Designing a minibinder against a non-heme iron oxygenase ferredoxin subunit

The target was the ferredoxin subunit of a non-heme iron oxygenase.

Target sequence: MAFIEVAKLKDLEPGQAKHVKANNQEIAIFNVDGNIYATTNICLHVGGPLGEGNLEGNTITCPWHGWQYDVINGQCKTIPTFKLQTYKVKIENGKIMVDV

Starting binder sequence: QSRRFLLEAREDLRVVEREESEAAIARGRRRMARRFPSPEYALIFEADARFVLELKRKGDRAKLRRFRRHLDARIAAQ

In silico complex, binder last:
Amino acid sequence: MAFIEVAKLKDLEPGQAKHVKANNQEIAIFNVDGNIYATTNICLHVGGPLGEGNLEGNTITCPWHGWQYDVINGQCKTIPTFKLQTYKVKIENGKIMVDV
Amino acid sequence: QSRRFLLEAREDLRVVEREESEAAIARGRRRMARRFPSPEYALIFEADARFVLELKRKGDRAKLRRFRRHLDARIAAQ
């Protein structure tokens, strides 16, 4: 596992979500009021792209079928026993680094 | 079991779409709970059913077609 640059901080504004790829992993990154979080991009339902969804507060809504997740801890709000893979994030010289 | 769930859910979701009713959702949820031991299957069905009902009532035919395609693709991948 290693920190890999996936985006520049200036390109992920508060309230935005993005799909990125690192080390052959599909990853979604989120800016929640200036704090950057990362999860798998793959919705646990049928694989929809979470980084292309709608982010409201700390809740991402999958664009395919509306499953919802807490992006900070990965908790599925739609099916409470499900949890997304999350990744550690650090900001280095204006770069978003994800530990993959 | 997962493929079997998806096939049976697809049939019950068609009923929800056709009847446009909470009663159809409740019937499908009860059927999933009887047929599949994991409680998550009934919850997954209900979430999908409410999404389908919402889209049907809004007349969002494009999202309904997309939902069906994703479900069919998931079934085919099993």

Every structure and every effect on binding described here came from computation, and none was measured.

1. The first variant carried F51N, which exchanged an aromatic ring in the binder's third helix for a small polar amide. The starting design had no reliable placement on the target, so F51 had no assignable partners. The variant ranked lower, and the starting design remained the incumbent. N51 could not be placed either, which left the loss without a structural explanation.

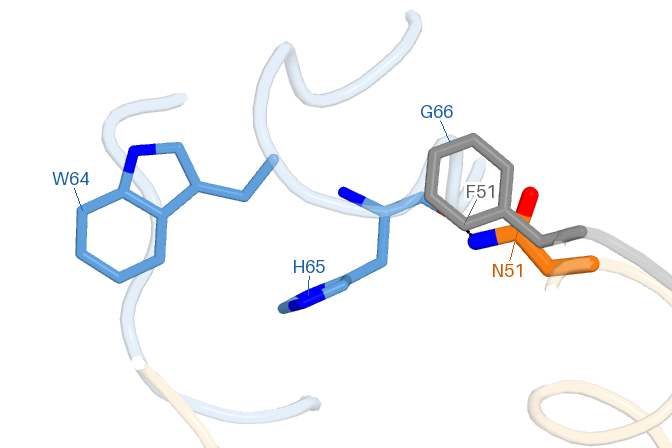
F51N near target W64, H65 and G66, with the old side chain in gray, the new one in orange and the target's residues in blue. Dashes in these pictures mark polar contacts in a single prediction; the description keeps to bonds found in a majority of the models.

2. D48L replaced a carboxylate in helix 3, whose contacts were likewise unknown, with a branched hydrocarbon. The result was a predicted loss, and D48 stayed. The binding mode remained uncertain, so one could only suppose that the charge or hydrogen bonding of aspartate was useful here.

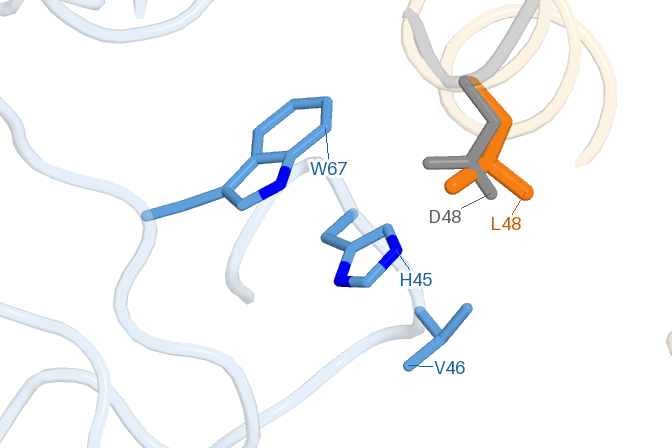
D48L with target H45, V46 and W67, the old binder overlaid on the new pose.

3. At the same position, D48Q kept a polar side chain but removed the charge and added a methylene group. This variant also ranked below the incumbent. It gave no trustworthy complex to inspect, but it suggested that polarity alone could not stand in for the length or charge of aspartate.

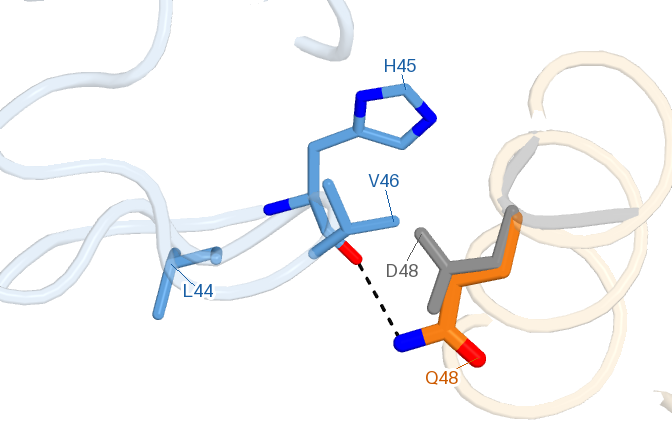
D48Q with target L44, H45 and V46, the old binder overlaid on the new pose.

4. E40M put a flexible, nonpolar side chain in place of another acid of helix 3, again one without established partners. A predicted loss followed, and the substitution was dropped. The position may have preferred a polar or acidic group, although no dependable contacts were available to support that idea.

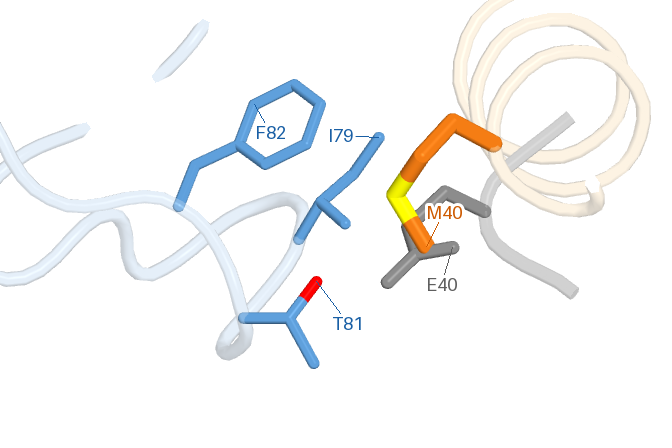
E40M beside target I79, T81 and F82.

5. I44A trimmed an isoleucine in helix 3, its neighbors on the target still undefined, to a methyl group. The variant ranked lower than the starting design. Its placement was also unresolved. Removing hydrophobic bulk could have cost packing either within the binder or against the target.

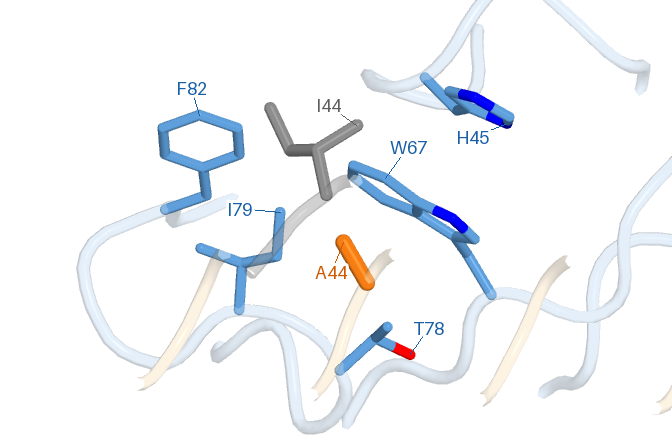
I44A among target H45, W67, T78, I79 and F82.

6. In helix 4, R66M removed a positive charge while keeping a long side chain. No contacts could be assigned to binder R66. The ranking was essentially unchanged, and the incumbent stood. The variant still lacked a clear binding mode, and the charge appeared to matter little in this background.

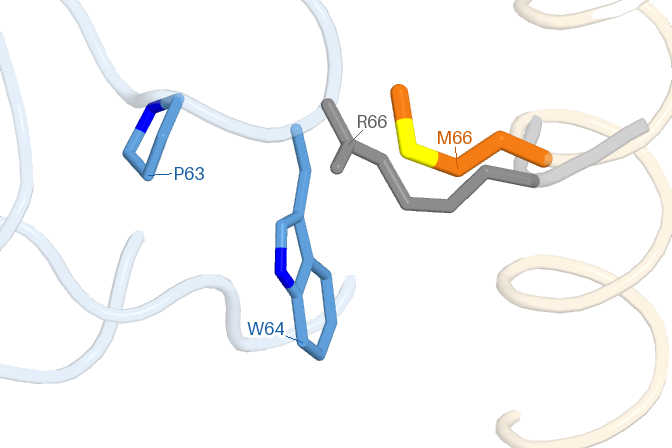
R66M near target P63 and W64.

7. R74Y changed another arginine of helix 4, also without known partners, to an aromatic residue. This variant ranked higher and became the incumbent. The binder now had a credible placement, in which Y74 lay against V46 in a target loop. A broad ring is well suited to covering the methyl groups of valine, and that nonpolar contact probably helped the binder settle into one orientation.

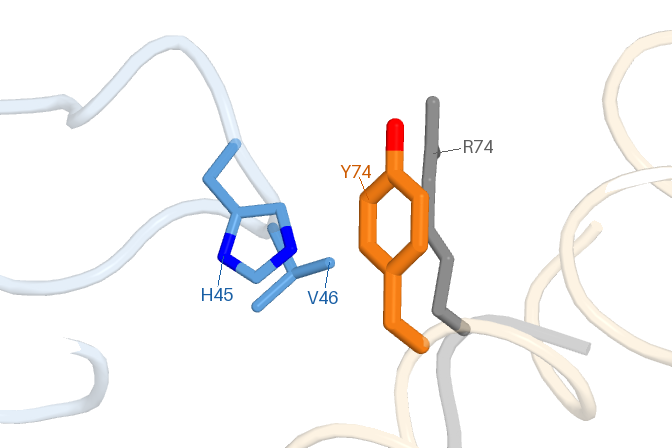
R74Y beside target H45 and V46.

8. In the new incumbent, binder H70 rested against target W64, a helical turn away from binder Y74. H70L exchanged its imidazole for an aliphatic group. The prediction was a loss, so H70 was retained. With leucine, the complex was no longer well defined. Histidine offers a tryptophan both a flat ring and polar nitrogens, and greater hydrophobicity apparently did not make up for losing them.

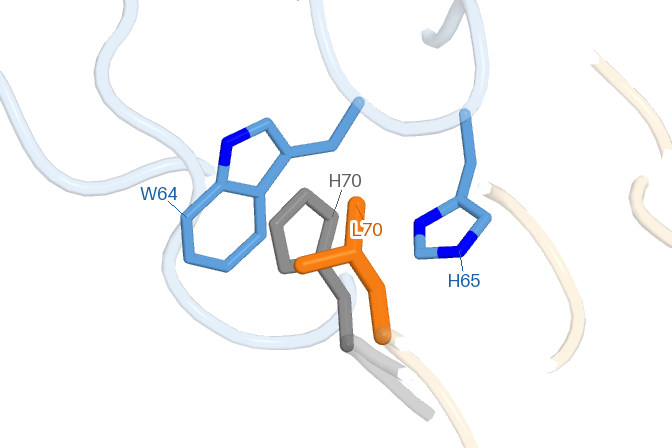
H70L next to target W64 and H65.

9. Binder I44 could now be seen nestled against target W67, I79 and F82. I44L preserved its size and hydrophobicity but moved the branch point one carbon outward. The variant ranked lower and was set aside. It had no reliable placement. Together with I44A, this suggested that the hydrophobic patch selected for shape as well as bulk, so that even an isomer could fit poorly.

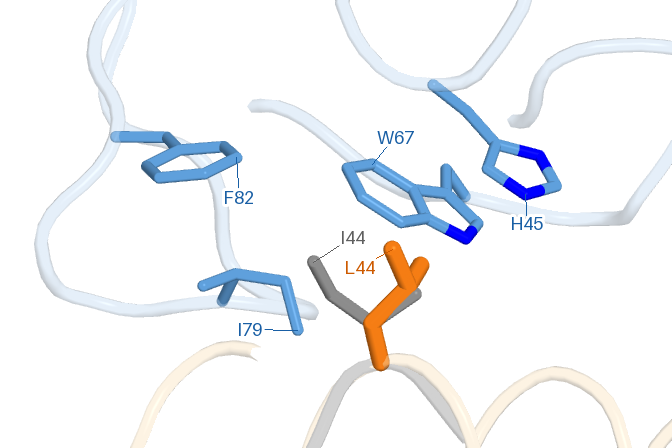
I44L with target H45, W67, I79 and F82, the variant overlaid on the earlier design's pose.

10. This variant combined E40D with R69E. Binder E40 had touched target I79 and F82 and formed a hydrogen bond with T81, whereas R69 in helix 4 had no persistent target contact. The pair brought a predicted gain, and both substitutions were carried forward. D40 kept the hydrogen bond and sat against I79 and T81, while E69 still had no regular partner on the target. The shorter acid may have held that bond with less flexibility, or the charge reversal may have helped an arginine-rich helix. Neither substitution was tested alone, so the credit could not be assigned.

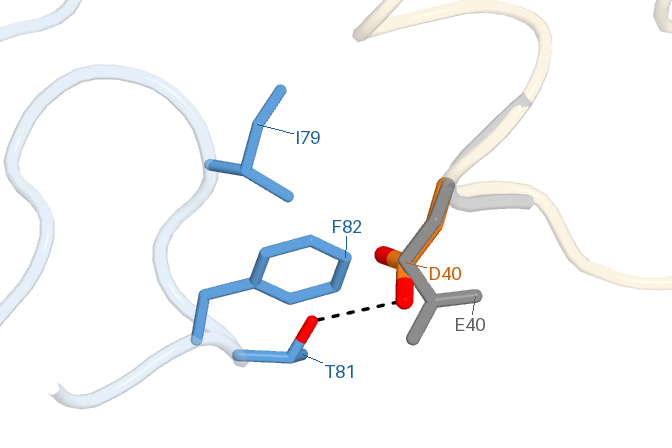
E40D beside target I79, T81 and F82.

11. L64V and Y74R were introduced together. Binder L64, in helix 4, made no lasting contact with the target, and binder Y74 covered target V46. The variant ranked far lower, and neither substitution was kept. V64 was likewise unengaged, and R74 still reached V46. Loss of the aromatic ring was a plausible cause, given variant 7, but valine is also a poorer helix former than leucine, and this comparison could not separate the two effects.

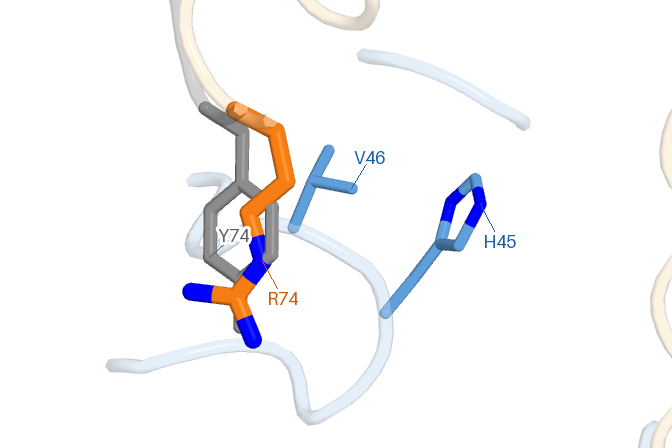
Y74R near target H45 and V46.

12. F51R placed a long, positively charged side chain where the binder's phenylalanine had leaned on target H65 and G66. It ranked above the incumbent and replaced it. R51 only grazed H65. Elsewhere, binder H70 gained a hydrogen bond to target W64, and binder D40 lost its packing against T81. The sparse contact of arginine itself did not explain the gain, which may have come from a small shift of the whole interface. Since asparagine had ranked lower here, albeit in the starting background, simply making the position polar seemed insufficient.

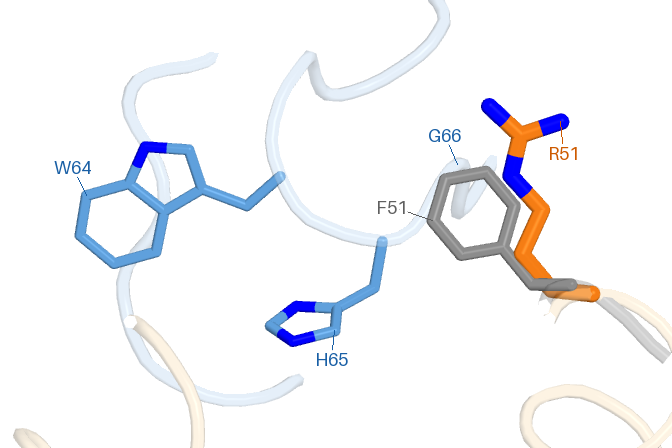
F51R alongside target W64, H65 and G66.

13. Y74R was then made by itself, again removing the ring that lay on target V46. The predicted loss was large, and Y74 stayed. Arginine still contacted V46, but binder H70 lost its hydrogen bond to W64 and picked up contact with target H65. This variant isolated the contribution of position 74. Tyrosine probably covered the valine better and may also have held helix 4 in a favorable orientation. Two side chains could thus touch the same target residue and differ greatly in value.

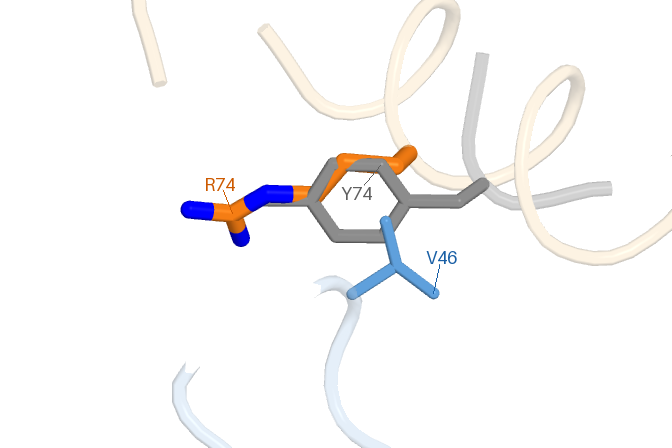
Y74R against target V46.

14. Q1P altered the loop at the binder's N terminus, where glutamine had formed a hydrogen bond with the backbone of target L44 and touched H45. A predicted gain made this variant the incumbent. P1 kept the H45 contact without the hydrogen bond, and binder D40 regained its packing against T81. A bond made by a mobile terminal residue is often worth little, because water competes for it, and the compact, rigid proline may have been easier to hold against the histidine.

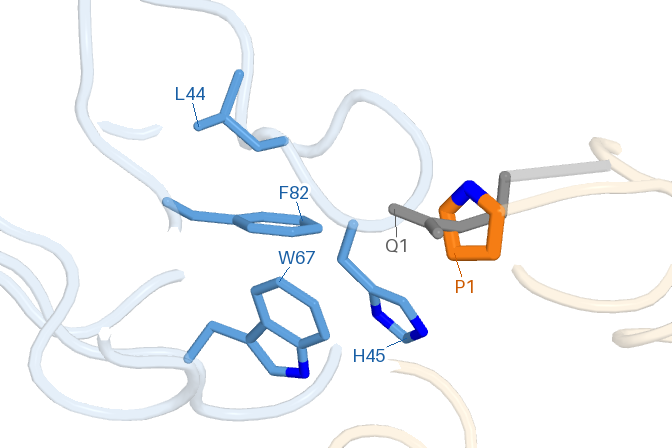
Q1P with target L44, H45, W67 and F82.

15. In the incumbent, binder D48 formed hydrogen bonds with target H45 and W67. D48V substituted a nonpolar side chain of similar size. The variant ranked far lower and was discarded. No dependable complex remained. Valine cannot accept hydrogen bonds from the ring NH groups of histidine and tryptophan, so the substitution probably removed a polar anchor of the interface.

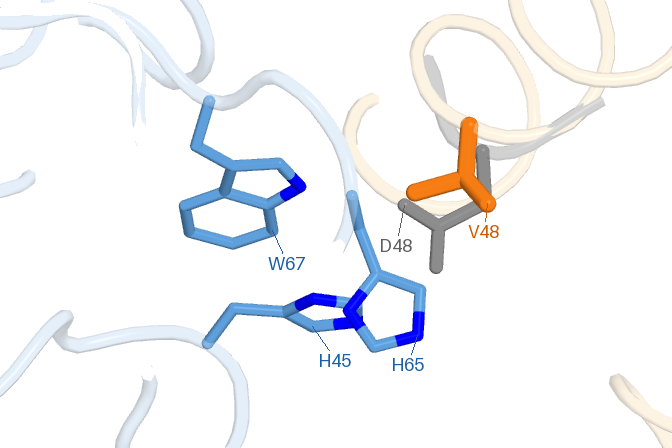
D48V with target H45, H65 and W67, the variant superimposed on the earlier design's pose.

16. D48I offered a larger hydrophobic surface to the same partners of aspartate, target H45 and W67. This too was a large predicted loss, leaving the incumbent in place. The binder again lost its defined placement. Leucine, glutamine, valine and isoleucine had now all ranked below aspartate, which pointed to a need for a short carboxylate. Although the neighboring target residues were aromatic, their polar groups seemed to set the preference.

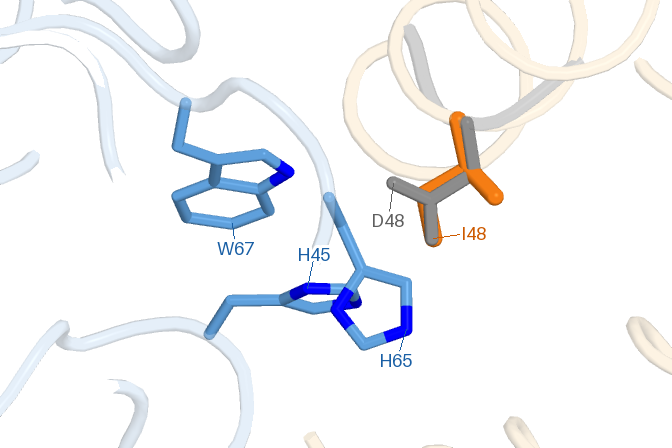
D48I with target H45, H65 and W67, the variant superimposed on the earlier design's pose.

17. Binder F67, in helix 4, lay against target H65 and made a hydrogen bond to it through the binder's backbone. F67D turned this large aromatic residue into a small acid. The variant ranked higher and took over as the incumbent. D67 preserved both interactions, and further contacts appeared elsewhere: binder L6 met target V46, binder R51 bonded to the backbone of target W64, and binder K63 bonded to the backbone of target P63. The smaller side chain may have let the target loop approach more closely, and its charge may have helped orient R51 and K63.

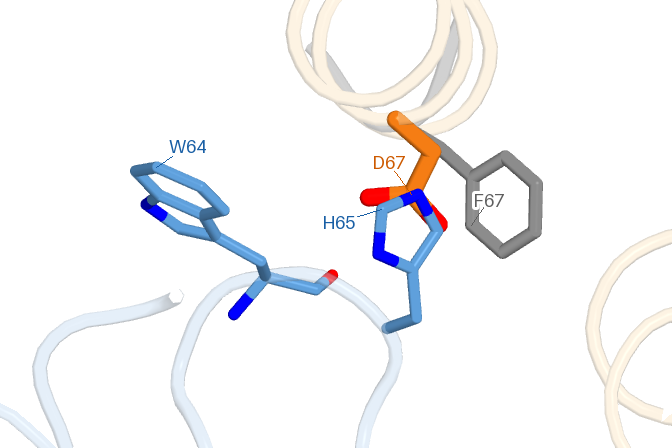
F67D next to target W64 and H65.

18. R51F restored the starting residue at a position where the binder's arginine now touched target H65 and formed hydrogen bonds with the backbone of W64 and H65. The ranking fell sharply, and R51 was kept. The variant could not be placed with confidence. A guanidinium group can donate hydrogen bonds to backbone carbonyls, whereas a phenyl ring cannot. The loss was larger than the gain in variant 12, suggesting that the interface had come to depend more on R51 as other positions changed.

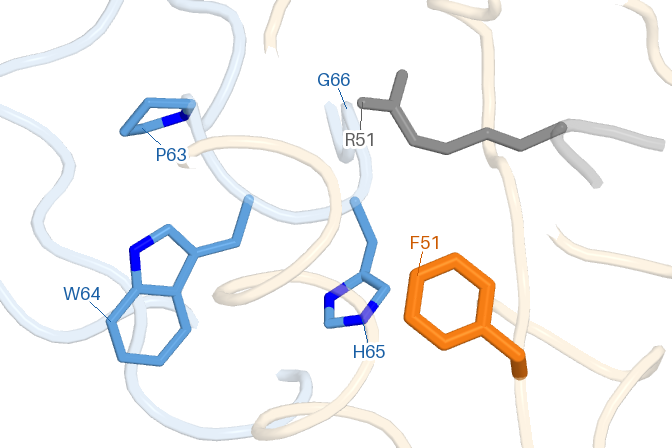
R51F with target P63, W64, H65 and G66, the variant overlaid on the earlier design's pose.

19. I44Y introduced a large ring with a hydroxyl group where the binder's isoleucine fitted against target W67, I79 and F82. The outcome was a large predicted loss, and the incumbent held. Y44 touched H45, W67 and I79 and made a hydrogen bond to the backbone of H45, but no longer reached F82. The binder also lost the contacts of P1 with H45 and of L6 with V46, along with the hydrogen bond between D48 and W67. The ring was probably too bulky for the site, and it seemed to gain its new bond by displacing more valuable interactions.

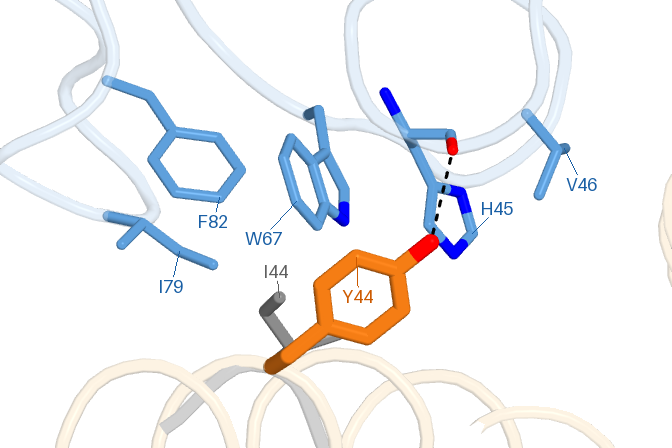
I44Y among target H45, V46, W67, I79 and F82.

The best design overall was variant 17, which carried Q1P, E40D, F51R, F67D, R69E and R74Y. It ranked far higher than the starting design, and its interface was predicted with confidence.

Final binder sequence: PSRRFLLEAREDLRVVEREESEAAIARGRRRMARRFPSPDYALIFEADARRVLELKRKGDRAKLRRDREHLDAYIAAQ

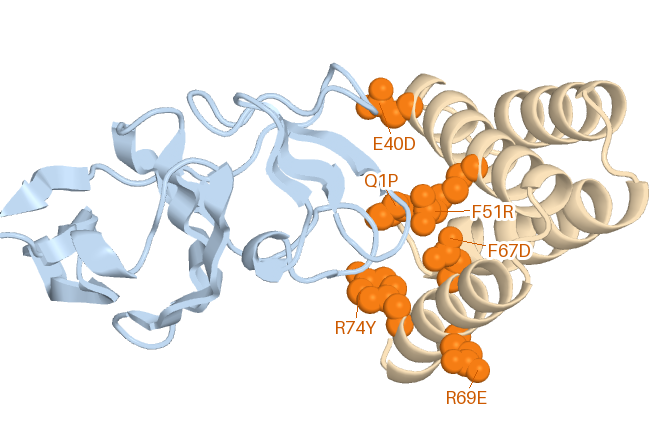
The whole final complex, with the target in pale blue, the binder in pale orange and the side chains that differ from the start as orange spheres.

The predictions favored a binder that laid helices 3 and 4 across a site made mostly of target loops. On helix 3, they favored isoleucine at position 44 against target W67, I79 and F82, aspartate at 48 to form hydrogen bonds with target H45 and W67, and arginine at 51 to reach the backbone of target W64 and H65. An acid at binder position 40 bonded to target T81 beside I79 and F82, although the advantage of aspartate over glutamate was never separated from R69E.

On helix 4, the preferred residues were a small acid at 67 beside target H65, histidine at 70 against target W64, and tyrosine at 74 over target V46. At the N terminus, a compact proline against target H45 was favored over glutamine. Binder L6 added contact with V46, and binder K63 bonded to the backbone of target P63 and W64, but neither was varied.

The predictions argued against shrinking, rebranching or enlarging binder I44, against replacing D48 with a hydrocarbon or a longer amide, and against M40, N51, F51, L70 or R74 in the binder. Added hydrophobicity was no general route to better predicted binding. The higher-ranking designs put well-fitted nonpolar surface on target V46 and on the patch formed by W67, I79 and F82, and they supplied hydrogen-bonding partners for the target's ring nitrogens and exposed loop backbone.